# A nanobody against a Pseudomonas winged helix-turn-helix protein

The target is a winged helix-turn-helix domain-containing protein from Pseudomonas.

Target sequence: MSIPDFQSVMRPVLEAVRDGVAIPLGALRECIADVFQLTEDERKERLPSGHQTVINNRVGWSRTYLNKAGLLTIPNKGMVQITDRGRHALASGLARICCGLAQAVSRIC

Starting nanobody, numbered sequentially along the chain: QVQLQESGGGLVQAGGSLRLSCAASGSLSIILGMGWYRQAPGKQREFVAISLGEGAMYAGSVKGRFTISRDNAKNTVYLQMNSLEPEDTAVYYCNVDDDDGEYWGQGTQVTVSA

Here is the predicted structure of the unmutated complex.
């Protein structure tokens, strides 16, 4: 399976934290890599900058988008937790969650 | 410790332009997003724009008039605001997300007179 874009990662991120328990971003990253069944080579692939792997960067962006949309919070440094709005979005049954902030001209949604 | 230094606000006539800057410094992790929110008197804070490195997102009310850009070497985000209207009057807040968390600037006032 190819490395997903950050929009494809958004719903899996919400599902991983649906129980309301705050978890570390690192644990979320491993969970998402497992969900997409990434190979060791895909998990290791780095950004051109070399600062971070592609999958970890995509999960980080998904966390940022979902936080800005009010679907997640960051209760403590390095932690993520679902909000009531996040649970409501999951209940909607959407296959992909587009950030409401991106309704404009962005090609991201 | 992370510091955000905002600049570029001020008073401008309707139809004019301003360019906001926000430089992030300190103990930053990997920066994921840099952007702007605004709050007009008596209103809720609202999203304006965010840069995610590979793309940008805009609130519908500013689309086509505002352009966000980013200088990764300087950890600086810019907001070019054109065709300003009195309804754009607000305090504009820089917002930065890195791997560790979310950070807010102190705000810069933008006032658009008729």
């Amino acid at each position: 399976m190819s490395i997903p874009d950050f929009q494809s990662v958004m719903r899996p991120v919400l599902e991983a934290v649906r129980d309301g328990v705050a978890i570390p971003l690192g644990a979320l990253r491993e969970c998402i890599a497992d969900v997409f069944q990434l190979t060791e080579d895909e998990r290791k692939e780095r950004l051109p900058s070399g600062h971070q792997t592609v999958i970890n960067n995509r999960v980080g962006w998904s966390r940022t988008y979902l936080n800005k949309a009010g679907l997640l919070t960051i209760p403590n440094k390095g932690m993520v937790q679902i909000t009531d709005r996040g649970r409501h979005a999951l209940a909607s049954g959407l296959a992909r969650i587009c950030c409401g902030l991106a309704q404009a001209v962005s090609r991201i949604c | 410790q992370v510091q955000l230094q905002e600049s570029g606000g001020g008073l401008v006539q309707a139809g004019g332009s301003l360019r906001l800057s926000c430089a992030a410094s300190g103990s930053l992790s990997i920066i994921l997003g840099m952007g702007w929110y605004r709050q007009a008197p008596g209103k809720q804070r609202e999203f304006v724009a965010i840069s995610l490195g590979e793309g940008a997102m805009y609130a519908g009310s500013v689309k086509g008039r505002f352009t966000i850009s980013r200088d990764n070497a300087k950890n600086t985000v810019y907001l070019q605001m054109n065709s300003l209207e009195p309804e754009d009057t607000a305090v504009y807040y820089c917002n930065v997300d890195d791997d560790d968390g979310e950070y807010w600037g102190q705000g810069t006032q933008v006032t658009v007179s008729a």

All structures and binding effects described here are computed, and none is measured.

## Contacts from the three CDR loops

The first variant combines Glu54Lys and Asp99Lys. The binder's Glu54, in CDR2, rests on the target's Trp61. Its Asp99, in CDR3, forms a salt bridge with the target's Arg29 and hydrogen-bonds to Gln52 and, through the backbone, to Arg63. For this variant, we'd expect weaker binding than for the starting sequence, which remains the parent. No reliable complex emerges. A lysine facing the target's arginines plausibly turns attraction into repulsion, although Glu54Lys may also contribute.

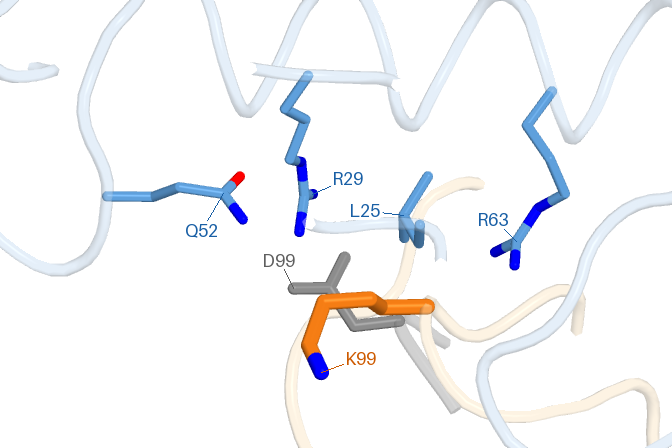
Asp99Lys laid onto the parent's pose, with the old side chain gray, the new one orange and the target's Leu25, Arg29, Gln52 and Arg63 blue. Here and below, any dashes link polar atoms that lie close in one sampled model; the text follows the consensus of the predictions, so the two can differ.

Leu52Met alters a CDR2 residue that grazes the target's Phe6 and Trp61, while Asn95Val replaces a CDR3 residue hydrogen-bonded to the target's Lys68. The prediction is that the pair weakens binding, so neither is kept. The binder's placement becomes uncertain, perhaps because valine's side chain cannot accept a hydrogen bond from lysine.

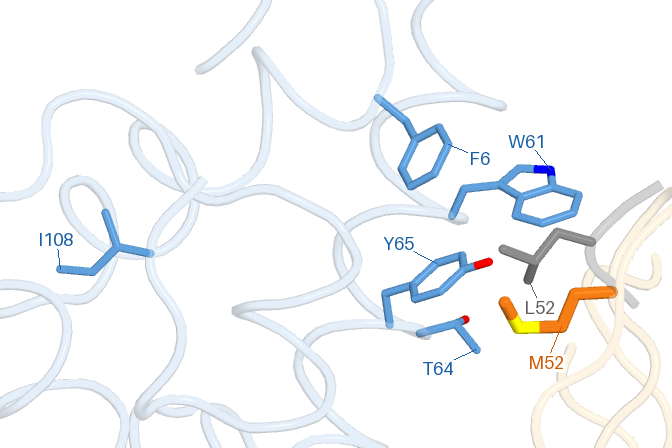
Leu52Met beside the target's Phe6, Trp61, Thr64 and Tyr65.

Next come Ile30Thr and Met57His. Ile30, in CDR1, lies against the target's Gln52, and Met57, in CDR2, against its Tyr65 and Ala102. After these mutations, the modelled binder likely binds tighter, and this variant becomes the parent sequence. The new His57 leans on the target's Leu101, while Thr30 finds no lasting partner. These contacts do not explain the gain.

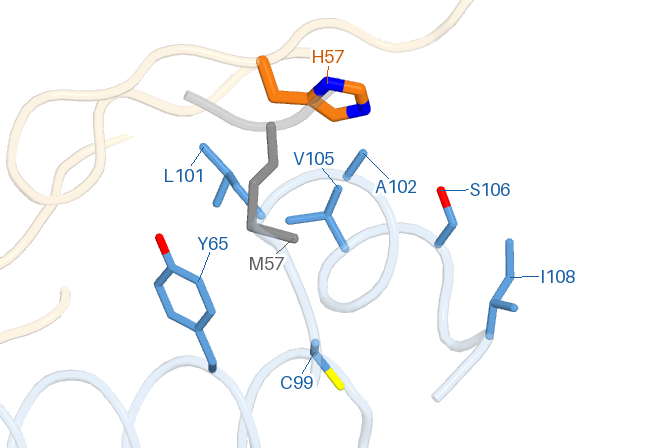
Met57His near the target's Tyr65, Leu101, Ala102 and Val105.

Asn95Tyr and Asp98Thr both fall in CDR3, where Asn95 hydrogen-bonds to the target's Lys68 and Asp98 makes a backbone hydrogen bond with its Arg63. This form of the binder is predicted to grip much less tightly and is discarded. It has no dependable binding mode. Tyrosine may be too large for the space by the lysine, and threonine removes a negative charge near a basic surface.

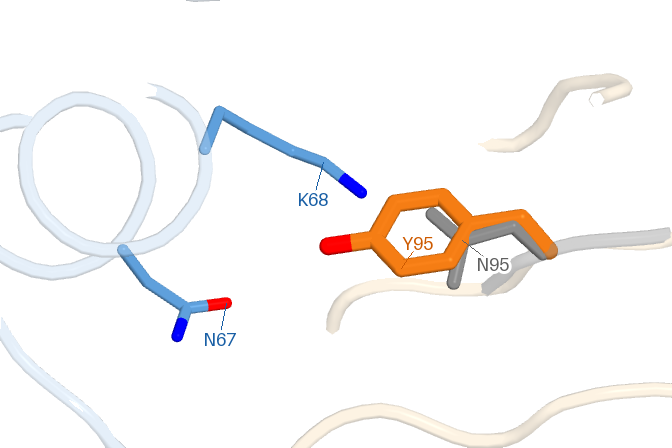
Asn95Tyr laid onto the parent's pose, beside the target's Asn67 and Lys68.

## Around the target's Thr64 and Lys68

Gly33Ala adds a methyl group at a CDR1 position with no consistent target contact. It is expected to raise affinity and joins the parent sequence. Ala33 only brushes the target's Thr64, but the binder's Thr30 now packs against and hydrogen-bonds to the target's Gln52, and framework residue Phe47 reaches the target's Ala102. The binder's Asp100 loses its salt bridge to the target's Lys77. Alanine allows fewer backbone conformations than glycine, so it may help by steadying CDR1.

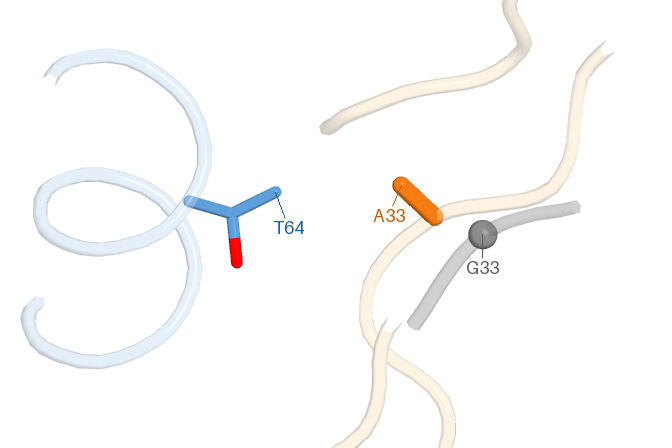
Gly33Ala next to the target's Thr64.

The binder is next altered by Glu102Tyr, at a CDR3 glutamate that pairs with the target's Lys68. Its predicted grip is thereby greatly loosened, and the glutamate stays. The model cannot place this variant with confidence. Because the mutation stands alone, it points directly to position 102, where a neutral ring apparently cannot replace a carboxylate.

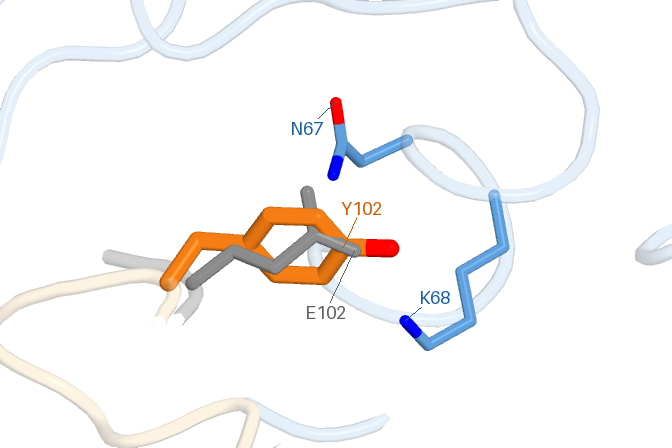
Glu102Tyr laid onto the parent's pose, by the target's Asn67 and Lys68.

Leu32Asn replaces a CDR1 side chain lying on the target's Gly60 and Trp61. For this variant, we'd expect binding on par with the parent's, and the parent is retained. Asn32 keeps those contacts and also touches and hydrogen-bonds to the target's Thr64, while the binder's Leu52 settles against the target's Phe6. The new polar bond may just repay the cost of taking an amide out of water.

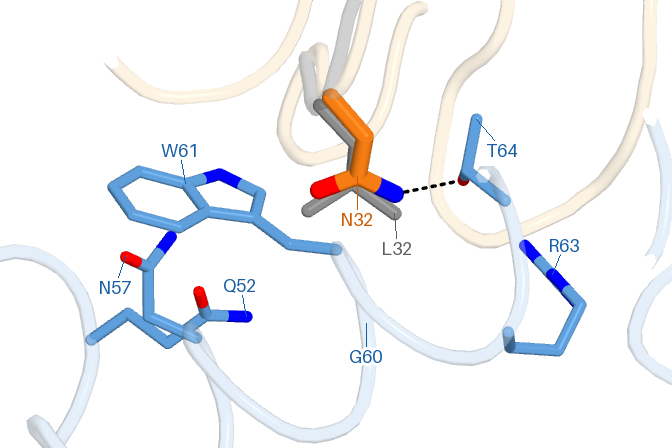
Leu32Asn against the target's Gly60, Trp61 and Thr64.

## CDR3 and the target's basic side chains

Gly53Ser, Asp97Leu and Asp100Asn arrive together. Gly53, in CDR2, skims the target's Phe6 and Trp61. Asp97 rests on the target's Thr64 and pairs with its Lys68, while Asp100 lies against the target's Lys77 and bonds backbone to backbone with its Gly78. The prediction is that this set weakens binding severely, and it is dropped. No convincing complex forms. Removing acidic groups beside lysines is a plausible cause, though the individual effects cannot be separated.

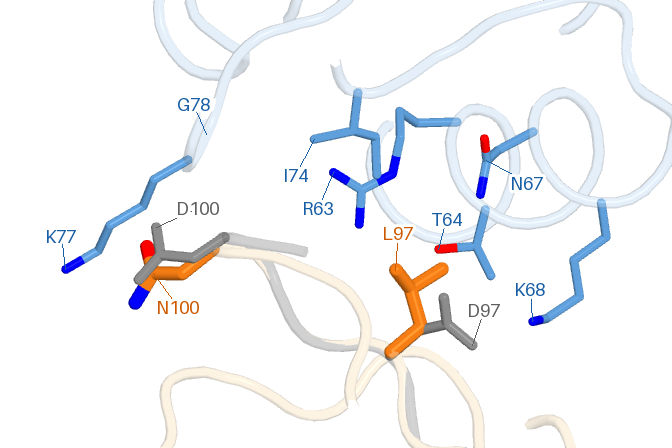
Asp97Leu and Asp100Asn laid onto the parent's pose, near the target's Thr64, Lys68, Lys77 and Gly78.

Another variant carries Tyr58Met, Asp99His and Glu102Trp. Tyr58, in CDR2, has only a glancing contact with the target's Ala102. Asp99 engages the target's Leu25, Arg29, Gln52 and Arg63, and Glu102 pairs with its Lys68. After these mutations, the modelled binder likely binds far more loosely, so the parent stands. Its position on the target is unresolved. Rings replace both carboxylates, and given the result with Glu102Tyr, the change at 102 might be enough on its own.

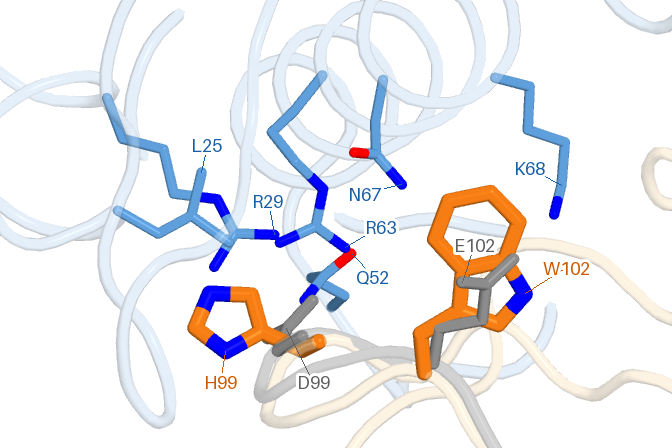
Asp99His and Glu102Trp laid onto the parent's pose, with the target's Arg29, Gln52, Arg63 and Lys68.

Asp98Tyr and Asp99Pro change neighboring residues that both make backbone hydrogen bonds with the target's Arg63, the second also forming the salt bridge to its Arg29. This form is predicted to grip far less tightly and is set aside. The binder shifts, keeping those backbone bonds, and Pro99 adds one with Arg29 and packs on the target's Gln52. The binder's Asp97 gains bonds to the target's Arg63 and Thr64, and Leu32 also reaches Thr64, but Thr30 and Phe47 lose their contacts. Proline lacks a polar side chain and restricts the backbone, which may suit this polar site poorly.

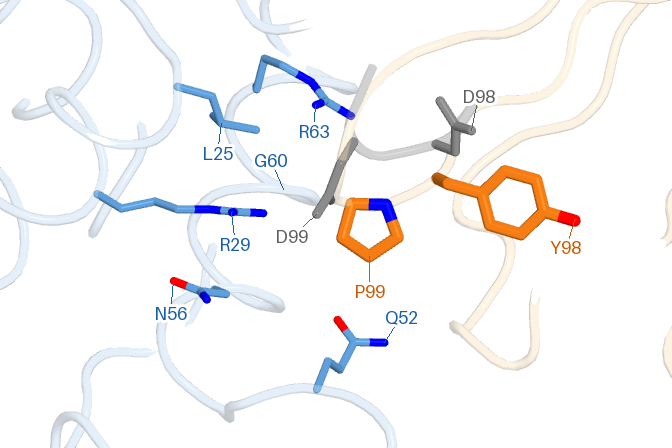
Asp98Tyr and Asp99Pro near the target's Arg29, Gln52, Gly60 and Arg63.

Ser29Thr, Leu32Asn and Asp99Asn follow. Ser29, in CDR1, has no regular partner, Leu32 covers the target's Gly60 and Trp61, and Asp99 still engages its Leu25, Arg29, Gln52 and Arg63. Together the mutations are expected to raise affinity, and all three enter the parent sequence.

The binder again shifts. Its Thr29 packs against the target's Gln52 and makes a backbone hydrogen bond with His51, and its Asn32 hydrogen-bonds to the target's Trp61 and Thr64. Asn99 gives up the salt bridge but hydrogen-bonds to the target's Arg29, Gln52 and Asn57 backbone, nestling against Gly60. The binder's Asp97 adds a salt bridge to the target's Arg63 and a hydrogen bond to Thr64, while Thr30 and Phe47 lose their contacts. Amides both donate and accept hydrogen bonds, which may favor this network. Leu32Asn alone made little difference, so the gain presumably depends on one or both of its companions.

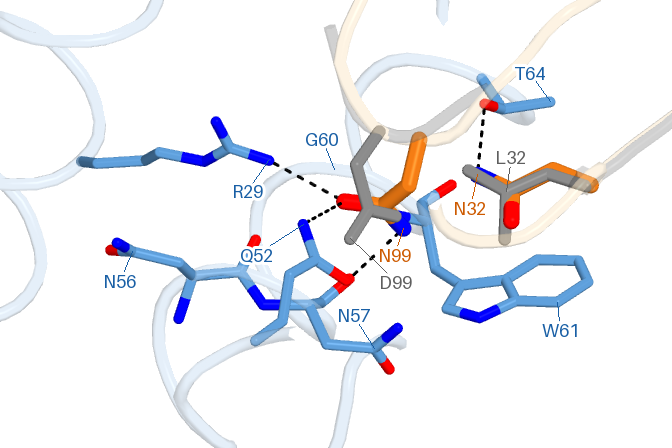
Leu32Asn and Asp99Asn, with the old binder laid onto the new pose, among the target's Arg29, Gln52, Asn57, Trp61 and Thr64.

## The target's helix from Asn57 to Lys68

The binder is now altered by Asn32Tyr and Asp97Gly. Asn32 bonds to the target's Trp61 and Thr64, and Asp97 to its Arg63, Thr64 and Lys68. The computed grip is thereby loosened drastically, and both mutations are rejected. No trustworthy arrangement is found. Glycine removes the carboxylate serving both basic residues, and tyrosine may crowd the helix.

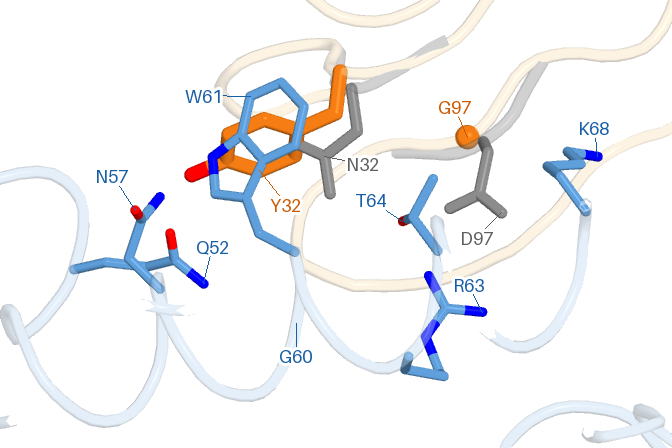
Asn32Tyr and Asp97Gly laid onto the parent's pose, along the target's Trp61, Arg63, Thr64 and Lys68.

Asn32Arg changes the same partner of the target's Trp61 and Thr64. It comes with Tyr58Asp, at a position now free of steady contacts, and Asp98Val, at the backbone link to the target's Arg63. For this variant, we'd expect much weaker binding than the parent's, and it goes no further. In a displaced pose, Arg32 lies on the helix without the former hydrogen bonds, its positive charge close to the target's Arg63. Val98 and Asp58 have no stable partners, and the binder's Thr29 and Asn99 no longer pack on the target's Gln52. Charge repulsion may be partly responsible.

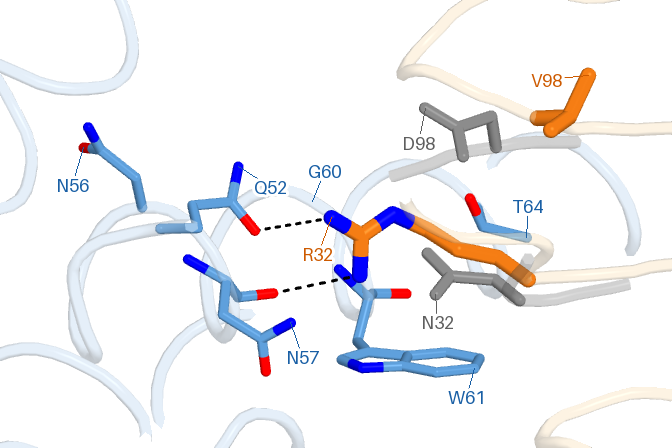
Asn32Arg and Asp98Val near the target's Gln52, Gly60, Trp61 and Thr64.

Ile50Glu, Tyr58Ser and Ala59Ser all lie in CDR2, and of the old residues only Ile50 touches the target consistently, at Lys68. The prediction is that they leave binding about unchanged, so the parent is kept. Neither serine engages the target. Glu50 forms a salt bridge with Lys68, but the binder's Asp97 loses its own, suggesting an exchange of partners. Likewise, Asn32 loses its hydrogen bond to the target's Trp61, while the binder's Thr30 gains contacts with the target's Asn57 and Trp61, and Leu52 with Lys68.

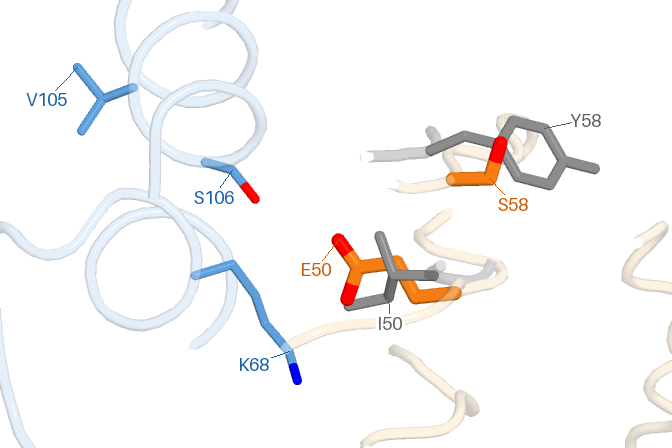
Ile50Glu and Tyr58Ser with the target's Lys68, Val105 and Ser106.

Asp97Asn swaps acid for amide at the residue that bridges the target's Arg63 and Lys68 and hydrogen-bonds to its Thr64. After this mutation, the modelled binder likely binds much more loosely, and aspartate is retained. The model settles on no clear complex. Since size and shape hardly change, the negative charge is probably what matters, consistent with the leucine and glycine variants here.

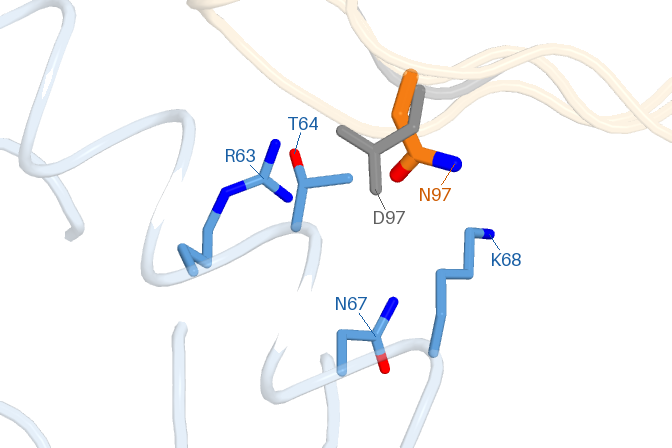
Asp97Asn laid onto the parent's pose, beside the target's Arg63, Thr64, Asn67 and Lys68.

## The rim and the flanks of the helix

Thr30Ile and His57Met restore starting residues and are joined by Gly53Glu. The parent's contacts here are all light: Thr30 with the target's Gln52, Asn57 and Trp61, Gly53 with its Trp61 and Tyr65, and His57 with its Ala102. This form is predicted to grip far less tightly and is not adopted. Ile30 packs on the target's His51 and Gln52, and Met57 on its Ala102, while Glu53 has no steady partner. The binder's Thr29 loses its packing on Gln52, and Asp97 lets go of the target's Lys68. Added packing at the rim may come at the expense of the central contacts.

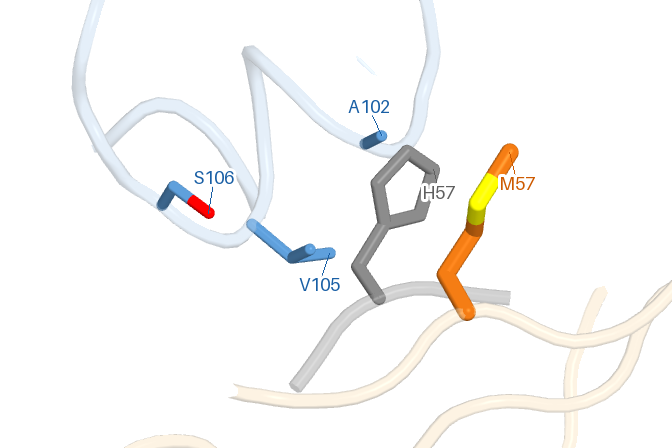
His57Met near the target's Ala102, Val105 and Ser106.

Asn32Trp and Asn99Tyr replace the amides that bond to the target's Trp61 and Thr64 and to its Arg29, Gln52 and Asn57, respectively. Tyr58Asn accompanies them at a position without steady contact. The combination is expected to lower affinity sharply, leaving the parent in place. No credible complex results, perhaps because large rings cannot reproduce the close fit of the asparagines.

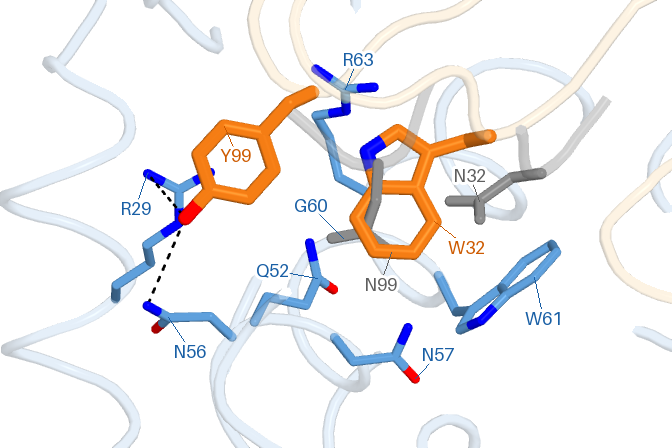
Asn32Trp and Asn99Tyr with the target's Arg29, Gln52, Asn57, Gly60 and Trp61.

The binder is then altered by Glu102Leu, where the glutamate pairs with the target's Lys68 and rests on its Ile74. The predicted grip is thereby greatly loosened, and the mutation is rejected. The binding mode becomes uncertain. Leucine could in principle pack against isoleucine, but like tyrosine and tryptophan it offers the lysine no countercharge, the likely common cause.

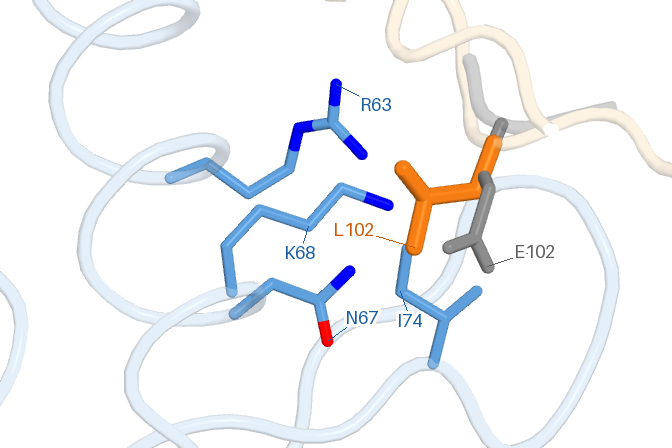
Glu102Leu laid onto the parent's pose, near the target's Asn67, Lys68 and Ile74.

His57Asn changes the CDR2 residue that grazes the target's Ala102. For this variant, we'd expect binding on par with the parent's, and histidine stays. The new asparagine rests on the target's Leu101, while the binder's Thr29 loses its packing on the target's Gln52. This peripheral position seems to accept either polar side chain.

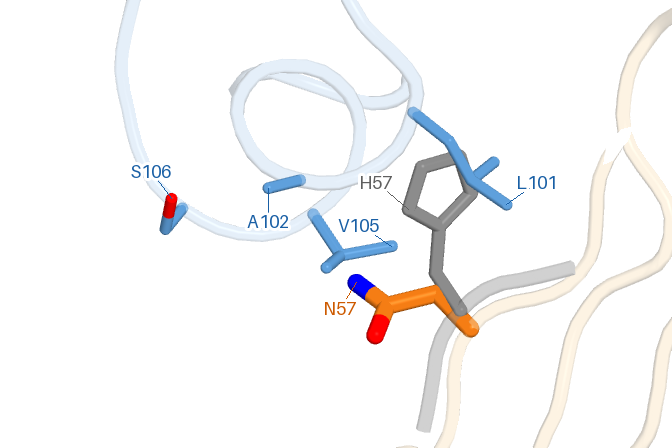
His57Asn beside the target's Leu101, Ala102, Val105 and Ser106.

## The interface as a whole

The best design carries Ser29Thr, Ile30Thr, Leu32Asn, Gly33Ala, Met57His and Asp99Asn. It is predicted to bind far better than the starting nanobody, with a confidently modelled interface.

Final sequence: QVQLQESGGGLVQAGGSLRLSCAASGSLTTINAMGWYRQAPGKQREFVAISLGEGAHYAGSVKGRFTISRDNAKNTVYLQMNSLEPEDTAVYYCNVDDNDGEYWGQGTQVTVSA

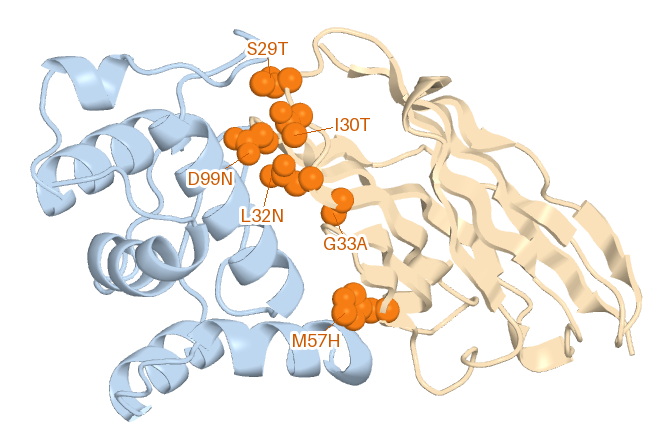
The whole final complex, with the target pale blue, the binder pale orange and the side chains that differ from the start as orange spheres.

The predictions favor a binder that meets the target's basic residues with well-placed carboxylates. The clearest needs are the binder's Asp97, between the target's Arg63 and Lys68, and Glu102, also at Lys68, since a single neutral replacement at either causes a large predicted loss. The binder's Asn95 also bonds to Lys68, Asp98 makes a backbone bond with Arg63, and Asp100 now pairs with the target's Arg29. These three are worth keeping, although none was changed alone.

Around the target's Gln52, Asn57, Trp61 and Thr64, the models prefer compact residues: asparagine at binder positions 32 and 99 together with threonine at 29, and alanine at 33. Threonine at 30 and histidine at 57 are favored as a pair, and asparagine serves about as well at 57.

The predictions argue against neutralizing binder positions 97 or 102, and against variants that put positive charges or bulky rings at 32 or 99. An extra acid aimed at the target's Lys68 brings no expected gain when it merely displaces an existing partner.